The starting design was a nanobody that sat with CDR2 and CDR3 along an exposed strand of its target, a thioredoxin family protein from Pseudomonadota.

Target: MPTNPLQLTVYLRRYCHLCHDLLAKLQPYQQQFGLQISEIDIDTDPLLEERYGTLIPVLTDANGEEICHYFLDEAVFTAYLAKIR

Starting design: EVQLVESGGGLVKPGGSLRLSCAASGFTISDYTMAWFRQAPGKEREFVSAISLFGGTNYADSVKGRFTISRDNAKNSLYLQMNSLRAEDTAVYYCAASKYHIIGPNIEKYMDYWGQGTLVTVSS

Predicted starting complex, target first:
Amino acid sequence: MPTNPLQLTVYLRRYCHLCHDLLAKLQPYQQQFGLQISEIDIDTDPLLEERYGTLIPVLTDANGEEICHYFLDEAVFTAYLAKIR
Amino acid sequence: EVQLVESGGGLVKPGGSLRLSCAASGFTISDYTMAWFRQAPGKEREFVSAISLFGGTNYADSVKGRFTISRDNAKNSLYLQMNSLRAEDTAVYYCAASKYHIIGPNIEKYMDYWGQGTLVTVSS
Repeated sequence: MPTNPLQLTVYLRRYCHLCHDLLAKLQPYQQQFGLQISEIDIDTDPLLEERYGTLIPVLTDANGEEICHYFLDEAVFTAYLAKIR
Repeated sequence: EVQLVESGGGLVKPGGSLRLSCAASGFTISDYTMAWFRQAPGKEREFVSAISLFGGTNYADSVKGRFTISRDNAKNSLYLQMNSLRAEDTAVYYCAASKYHIIGPNIEKYMDYWGQGTLVTVSS
């Protein structure tokens, strides 16, 4: 088993219903696969707000490459998890 | 001055319940990732649960389904509801806070503030 957890990032905003829903759907996978998830409030950085503001919530890998946005796409996400193992 | 003060620990029989509280002062918990850790005698401190400022939660496998983390931003307090307690849950429980909004395993190194701990003993 790997000793280092897989690192993912969610870009989101406070008071965001879709963000809360995506995090809730992600939680079982986080626990099952031991994921380390960074949550980034895009309103703290104007460049992040410009980049992601119309797309939030955005789930990316550690390199910033998008896995999905708005909703957790479980088919895409589980395929992603299968590839990196 | 930042302080985290845990309370609610005590002696409980197996199968029982306890609710731990962590009162924060000197900062606003709604801006932080909050977590519970525990350390049993002779063991390394281990992760129990975390809750992000955005409401995302995670739990160690050993407590999943039995423990519930929550917070009350109006009271600036973090809670851990512990049900179906087992002897293996005996430990000092620590409240912790992080400016880094990270949940999951291996997050101990990101914690900026720590409480002094509250002892939970699960015994007949």

All structures here were predicted, and every binding outcome was inferred from them rather than measured. Numbering is sequential along each chain, not by an antibody scheme.

In CDR3, H101 and I103 paired backbone to backbone with target E39 and I37. In CDR2, S52 hydrogen-bonded to target E39, and F54 lay against target L12, R14, E39 and D41. CDR1 held target R14 through a backbone hydrogen bond from S30 and a salt bridge from D31.

The first step changed N to H at position 58, H to F at 101 and N to M at 106, and predicted binding worsened sharply. N58 and N106 had only grazed the target, whereas H101 had rested on target E39. The variant could not be placed reliably. A purely nonpolar ring may suit that acidic neighbour poorly, though no edit was isolated.

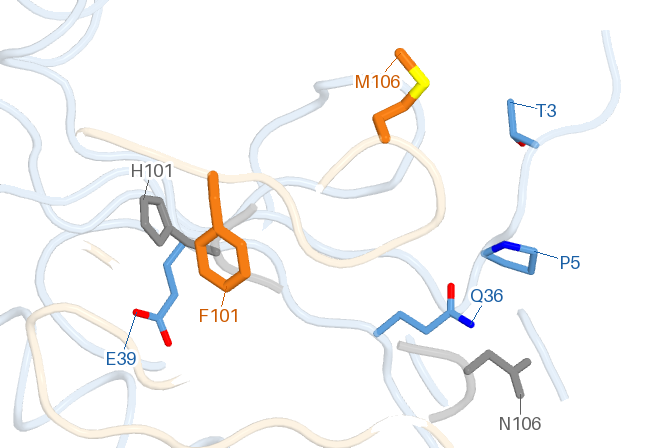
H to F at 101 and N to M at 106 near target P5, Q36 and E39, with old side chains gray, new ones orange and target residues blue. In every panel, a dashed line is a polar contact in that particular model; some don't hold up in repeat predictions, and the text doesn't count them.

What H to K at position 101 and P to F at 105 produced was much weaker predicted binding. P105 had nestled against target P5 and G34, beyond the strand pairing of H101. No dependable pose remained, perhaps because phenylalanine was too bulky for that turn.

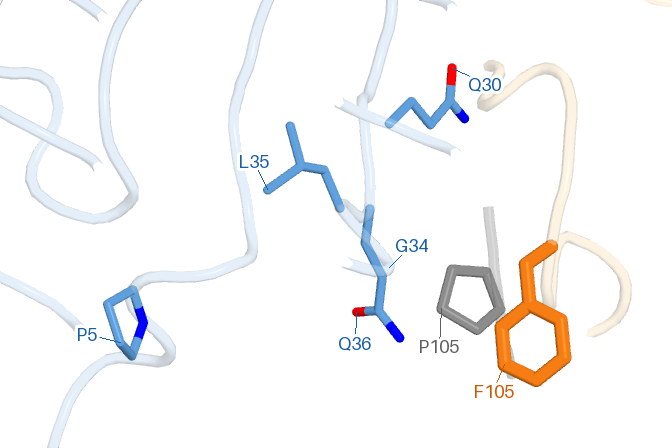
P to F at 105 beside target P5, G34 and Q36.

With S to E at position 52, F to L at 54 and I to Q at 102, modelled binding came out far weaker than for the working design. The edits put an acid beside target E39, shrank the broadly packed F54 and made a polar residue of I102, which had leaned on target Q36 and S38. Any of these could explain why the pose became uncertain.

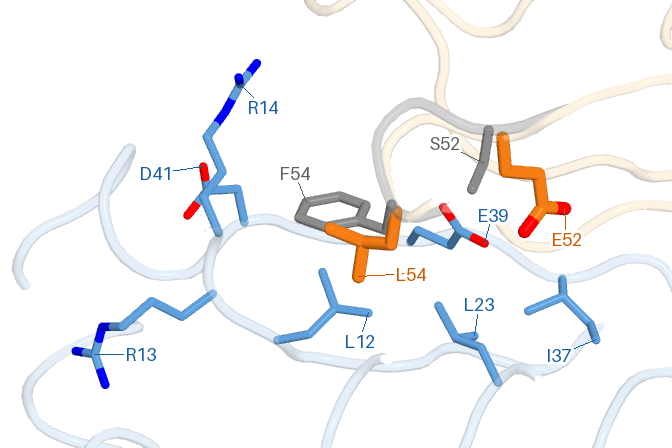
F to L at 54 and S to E at 52, laid onto the earlier pose near target L12, R14, E39 and D41.

Judged against the working design, I to V at position 102 and N to E at 106 conferred greatly diminished predicted binding. Valine offered less surface to target Q36 and S38, and glutamate brought charge to the interface rim. No trustworthy pose emerged, and the old contacts did not explain so large a loss.

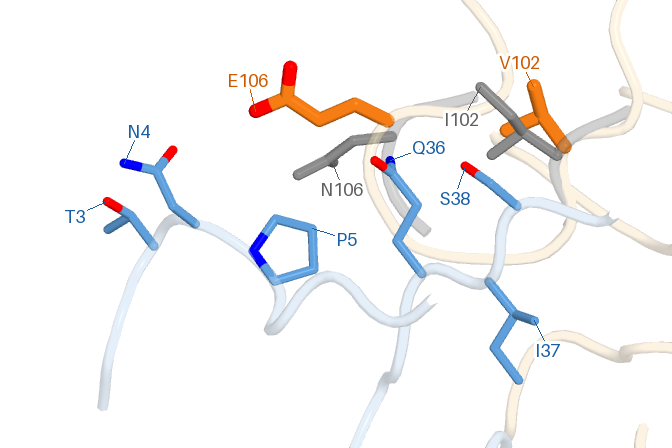
I to V at 102 and N to E at 106, laid onto the earlier pose near target P5, Q36 and S38.

Predicted binding with Y to L at position 59 and G to E at 104 fell steeply. Y59 had made a backbone hydrogen bond to target Q31, and G104 had skimmed target Q30, L35 and Q36. The variant found no clear placement, possibly because the loop needed glycine's small size or flexibility.

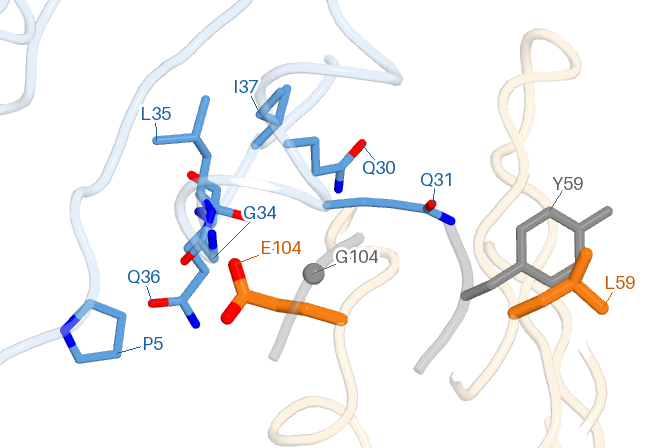
G to E at 104 and Y to L at 59 near target Q30, Q31, L35 and Q36.

What L to F at position 53 and Y to L at 110 produced was essentially unaltered predicted binding. F53 settled against target R14, E39 and D41, but its neighbour F54 let go of target R14 and E39, suggesting that one ring merely took over from the other. Position 110 lost only marginal contact. The starting sequence remained the working design.

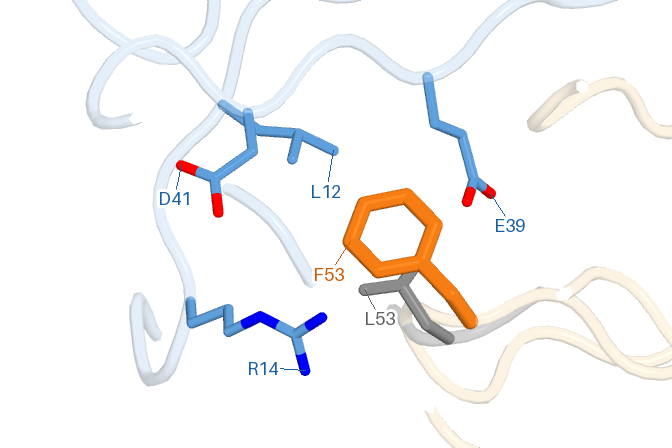
L to F at 53 beside target R14, E39 and D41.

With G to L at position 56, H to N at 101 and P to G at 105, computed binding came out far stronger than for the working design. Where G56 had made no lasting contact, leucine reached target L23 and Q27 on a helix and I37 on the strand. N101 kept the backbone pairing with target E39 without histidine's packing, and G105 only brushed proline's former partners.

CDR2 also gained backbone hydrogen bonds, from L53 and F54 to target E39 and from T57 to target Q31, while I102 left target S38. Burying leucine between helix and strand was a plausible source of the gain, but the edits were not separated. All three were carried forward.

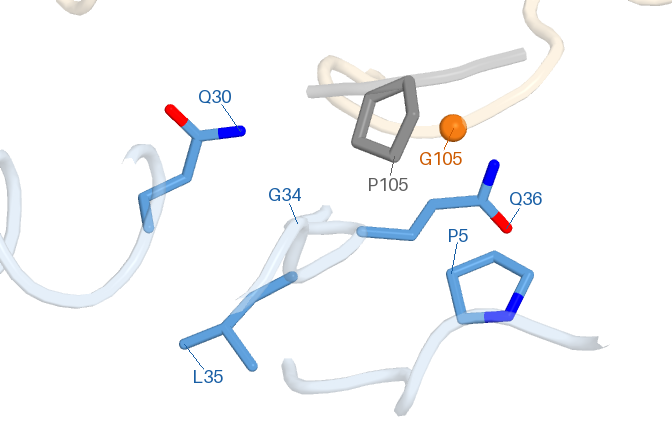
P to G at 105 beside target P5, G34 and Q36.

Against this new working design, D to W at position 31, L to R at 56 and T to Y at 57 conferred much poorer predicted binding. Tryptophan could not replace the salt bridge to target R14, and arginine put charge where leucine had met target L23 and I37. Either might account for the lack of a credible pose, as might the added bulk at 57.

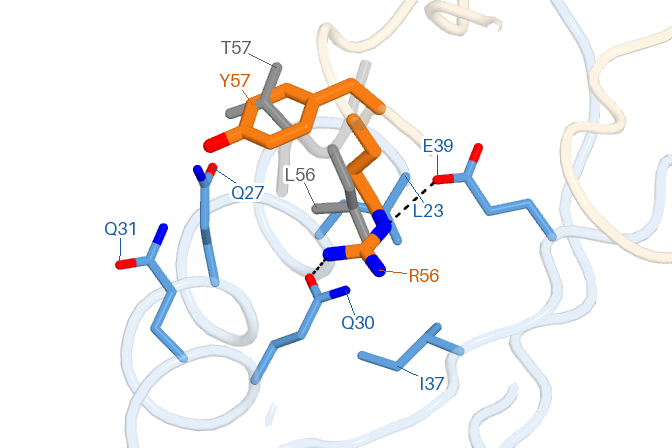
L to R at 56 and T to Y at 57 near target L23, Q27, Q31 and I37.

Modelled binding with L to Y at position 53, G to D at 55 and Y to F at 110 worsened. Y53 kept the backbone bond to target E39 and added hydrogen bonds to target R14 and D41, while F110 stayed peripheral, so the contacts did not explain the loss. D55 found no steady partner, and replacing glycine there may have strained the loop.

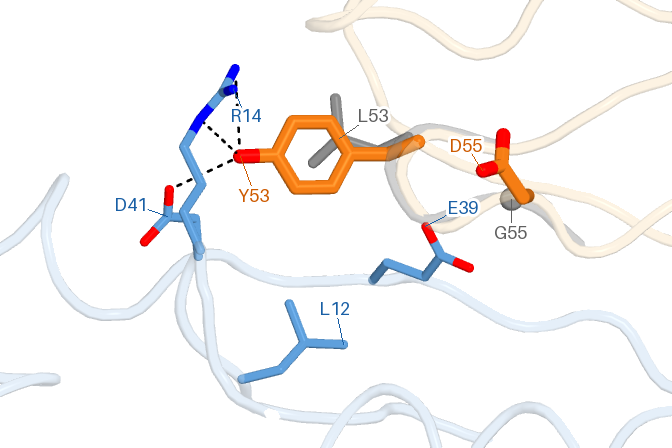
L to Y at 53 and G to D at 55 near target R14, E39 and D41.

What L to F at position 56 and N to H at 101 produced was far weaker computed binding. F56 still touched target L23 and Q27 but missed I37, and the backbone pairing at 101 slid from target E39 to D41. In this shifted pose, the salt bridge between D31 and target R14 was gone. The broader ring may have fitted leucine's site poorly.

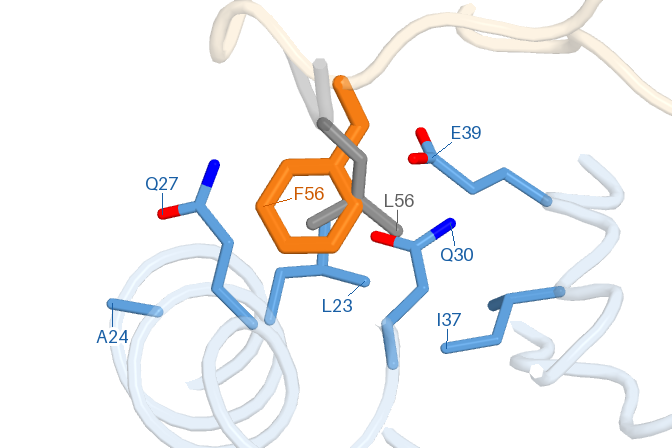
L to F at 56 beside target L23, Q27 and I37.

With S to Y at position 52, I to H at 103 and I to Q at 107, predicted binding came out weaker than for the working design. Y52 lost serine's hydrogen bond to target E39, although H103 supplied one and stayed paired with target I37. Q107 drifted out of contact. F54 left target R13 and R14 and met target H20, suggesting that the larger side chains had displaced CDR2.

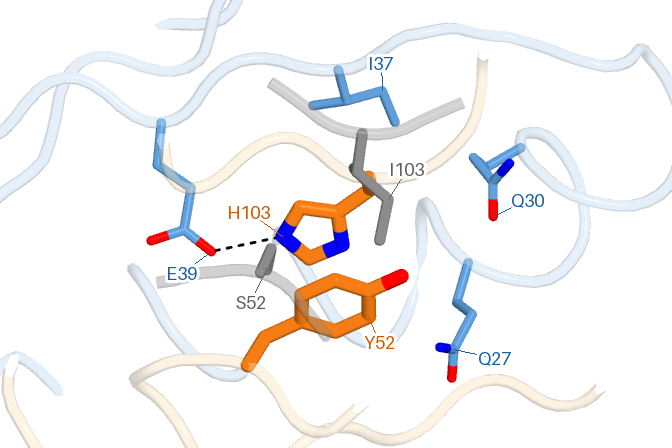
I to H at 103 and S to Y at 52 near target I37 and E39.

Compared with the working design, D to E at position 31 and S to H at 52 conferred severely diminished modelled binding. D31 had bridged to target R14 and S52 had bonded to target E39, but the variant had no convincing pose. The charge at 31 was preserved, so either its longer reach or histidine's bulk may have been responsible.

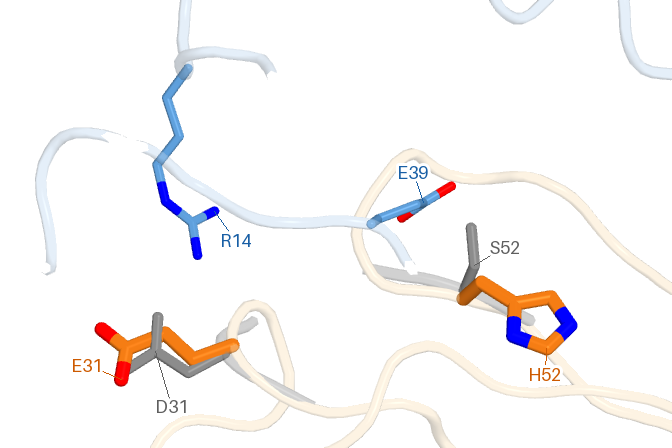
D to E at 31 and S to H at 52, laid onto the earlier pose near target R14 and E39.

Predicted binding with S to G at position 52 and G to N at 104 worsened greatly. This step removed the hydroxyl that served target E39 and added a side chain where G104 had made a backbone hydrogen bond to target Q36. The binder's placement became unreliable, and the two effects could not be told apart.

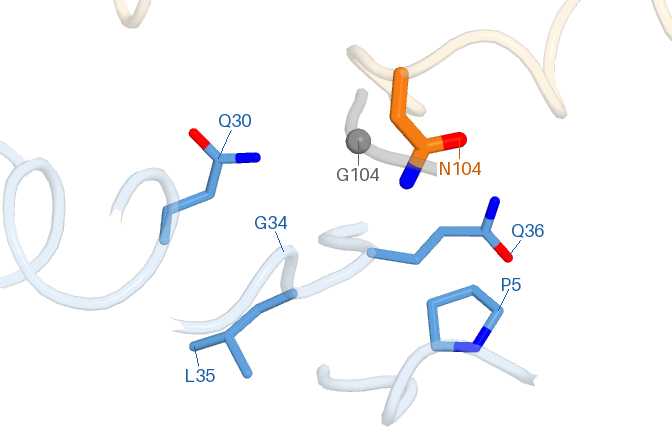
G to N at 104, laid onto the earlier pose near target Q30, L35 and Q36.

What L to M at position 53 and T to I at 57 produced was tighter predicted binding. M53 retained the backbone hydrogen bond to target E39, and I57 retained those to target Q27 and Q31. The unchanged contacts left the gain unexplained, though the new side chains may have supported the shape of CDR2. Both edits joined the working design.

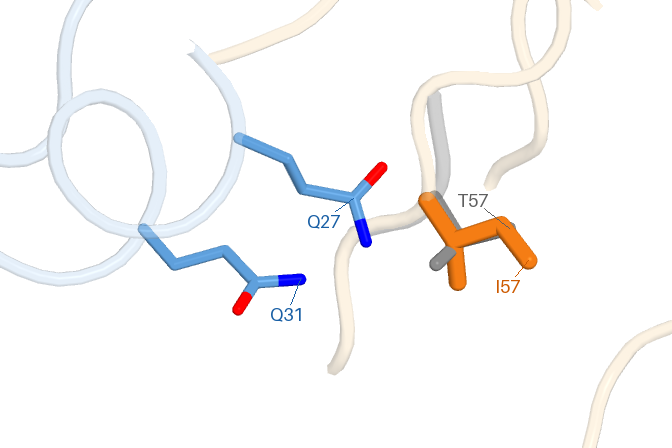
T to I at 57 beside target Q27 and Q31.

With D to E at position 31, S to E at 52 and G to A at 104, computed binding came out far weaker than for the working design. The original residues had held target R14, E39 and Q36 respectively, and no well-defined pose survived their replacement. Repulsion between E52 and target E39 may have contributed, but uncharged replacements at 52 had also accompanied losses, pointing to a need for serine's small hydroxyl side chain.

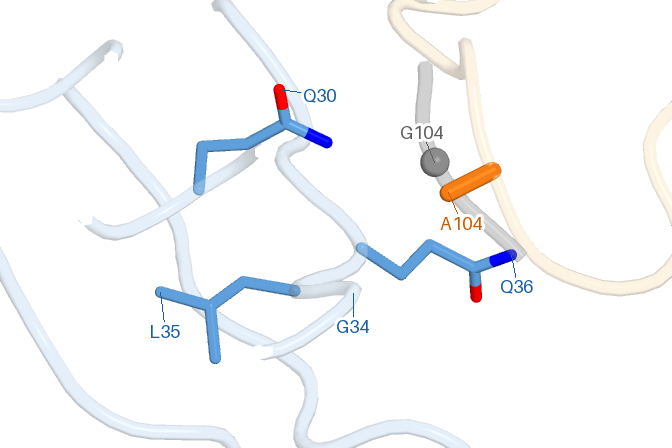
G to A at 104, laid onto the earlier pose near target Q30, L35 and Q36.

Judged against the working design, L to F at position 56 and I to T at 57 conferred greatly diminished predicted binding. F56 contacted target L23, Q27, Q30 and I37, but in a different pose, with the backbone bonds from 57 to target Q27 and Q31 gone. Threonine had made those bonds alongside L56, so phenylalanine seemed the likelier cause.

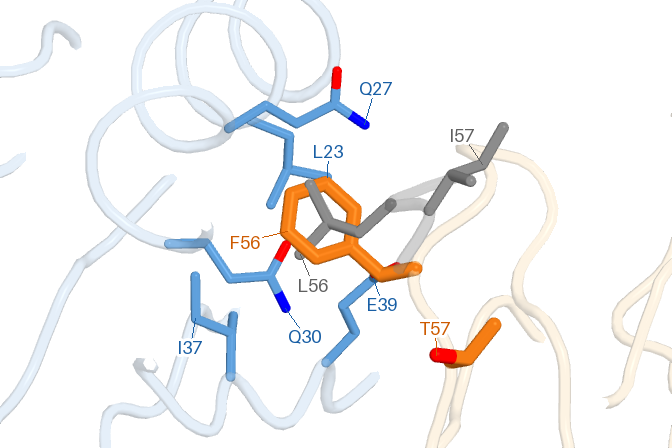
L to F at 56 and I to T at 57 near target L23, Q27, Q30 and I37.

The best design overall carried M53, L56, I57, N101 and G105. It was predicted to bind far better than the start, with moderate confidence in its interface.

Final design: EVQLVESGGGLVKPGGSLRLSCAASGFTISDYTMAWFRQAPGKEREFVSAISMFGLINYADSVKGRFTISRDNAKNSLYLQMNSLRAEDTAVYYCAASKYNIIGGNIEKYMDYWGQGTLVTVSS

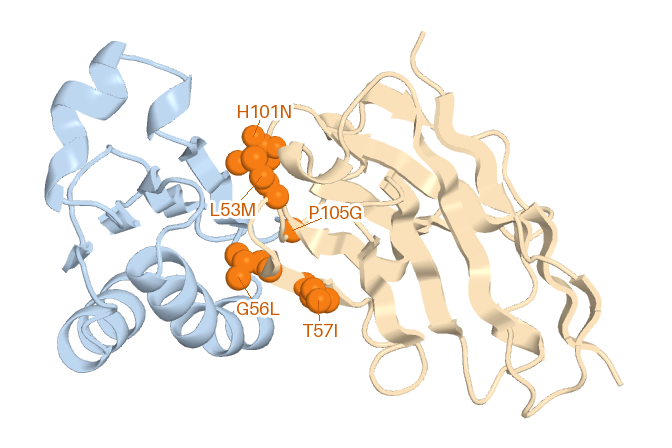
The whole final complex, with the target pale blue, the binder pale orange and side chains that differ from the start as orange spheres.

The predictions favored a binder that followed the target strand from Q36 to E39 with backbone hydrogen bonds from N101, I103 and G104, while CDR2 supplied most of the packing. That packing came from an aromatic ring at 54, spread over target L12, R14 and their neighbours, and a branched aliphatic leucine at 56, against target L23, Q27 and I37. Around these, the favored designs kept aspartate at 31 for target R14, serine at 52 for target E39 and isoleucine at 102 against target Q36. Methionine at 53 and isoleucine at 57 did well together, bonding through the backbone, and glycine was acceptable at 105.

Because edits always came in groups, the cautions were inferences. The predictions disfavored aromatic or charged residues at 56, any side chain at 104, and replacement of D31 or S52, and they showed no evident reward for the extra contacts of an aromatic ring at 53.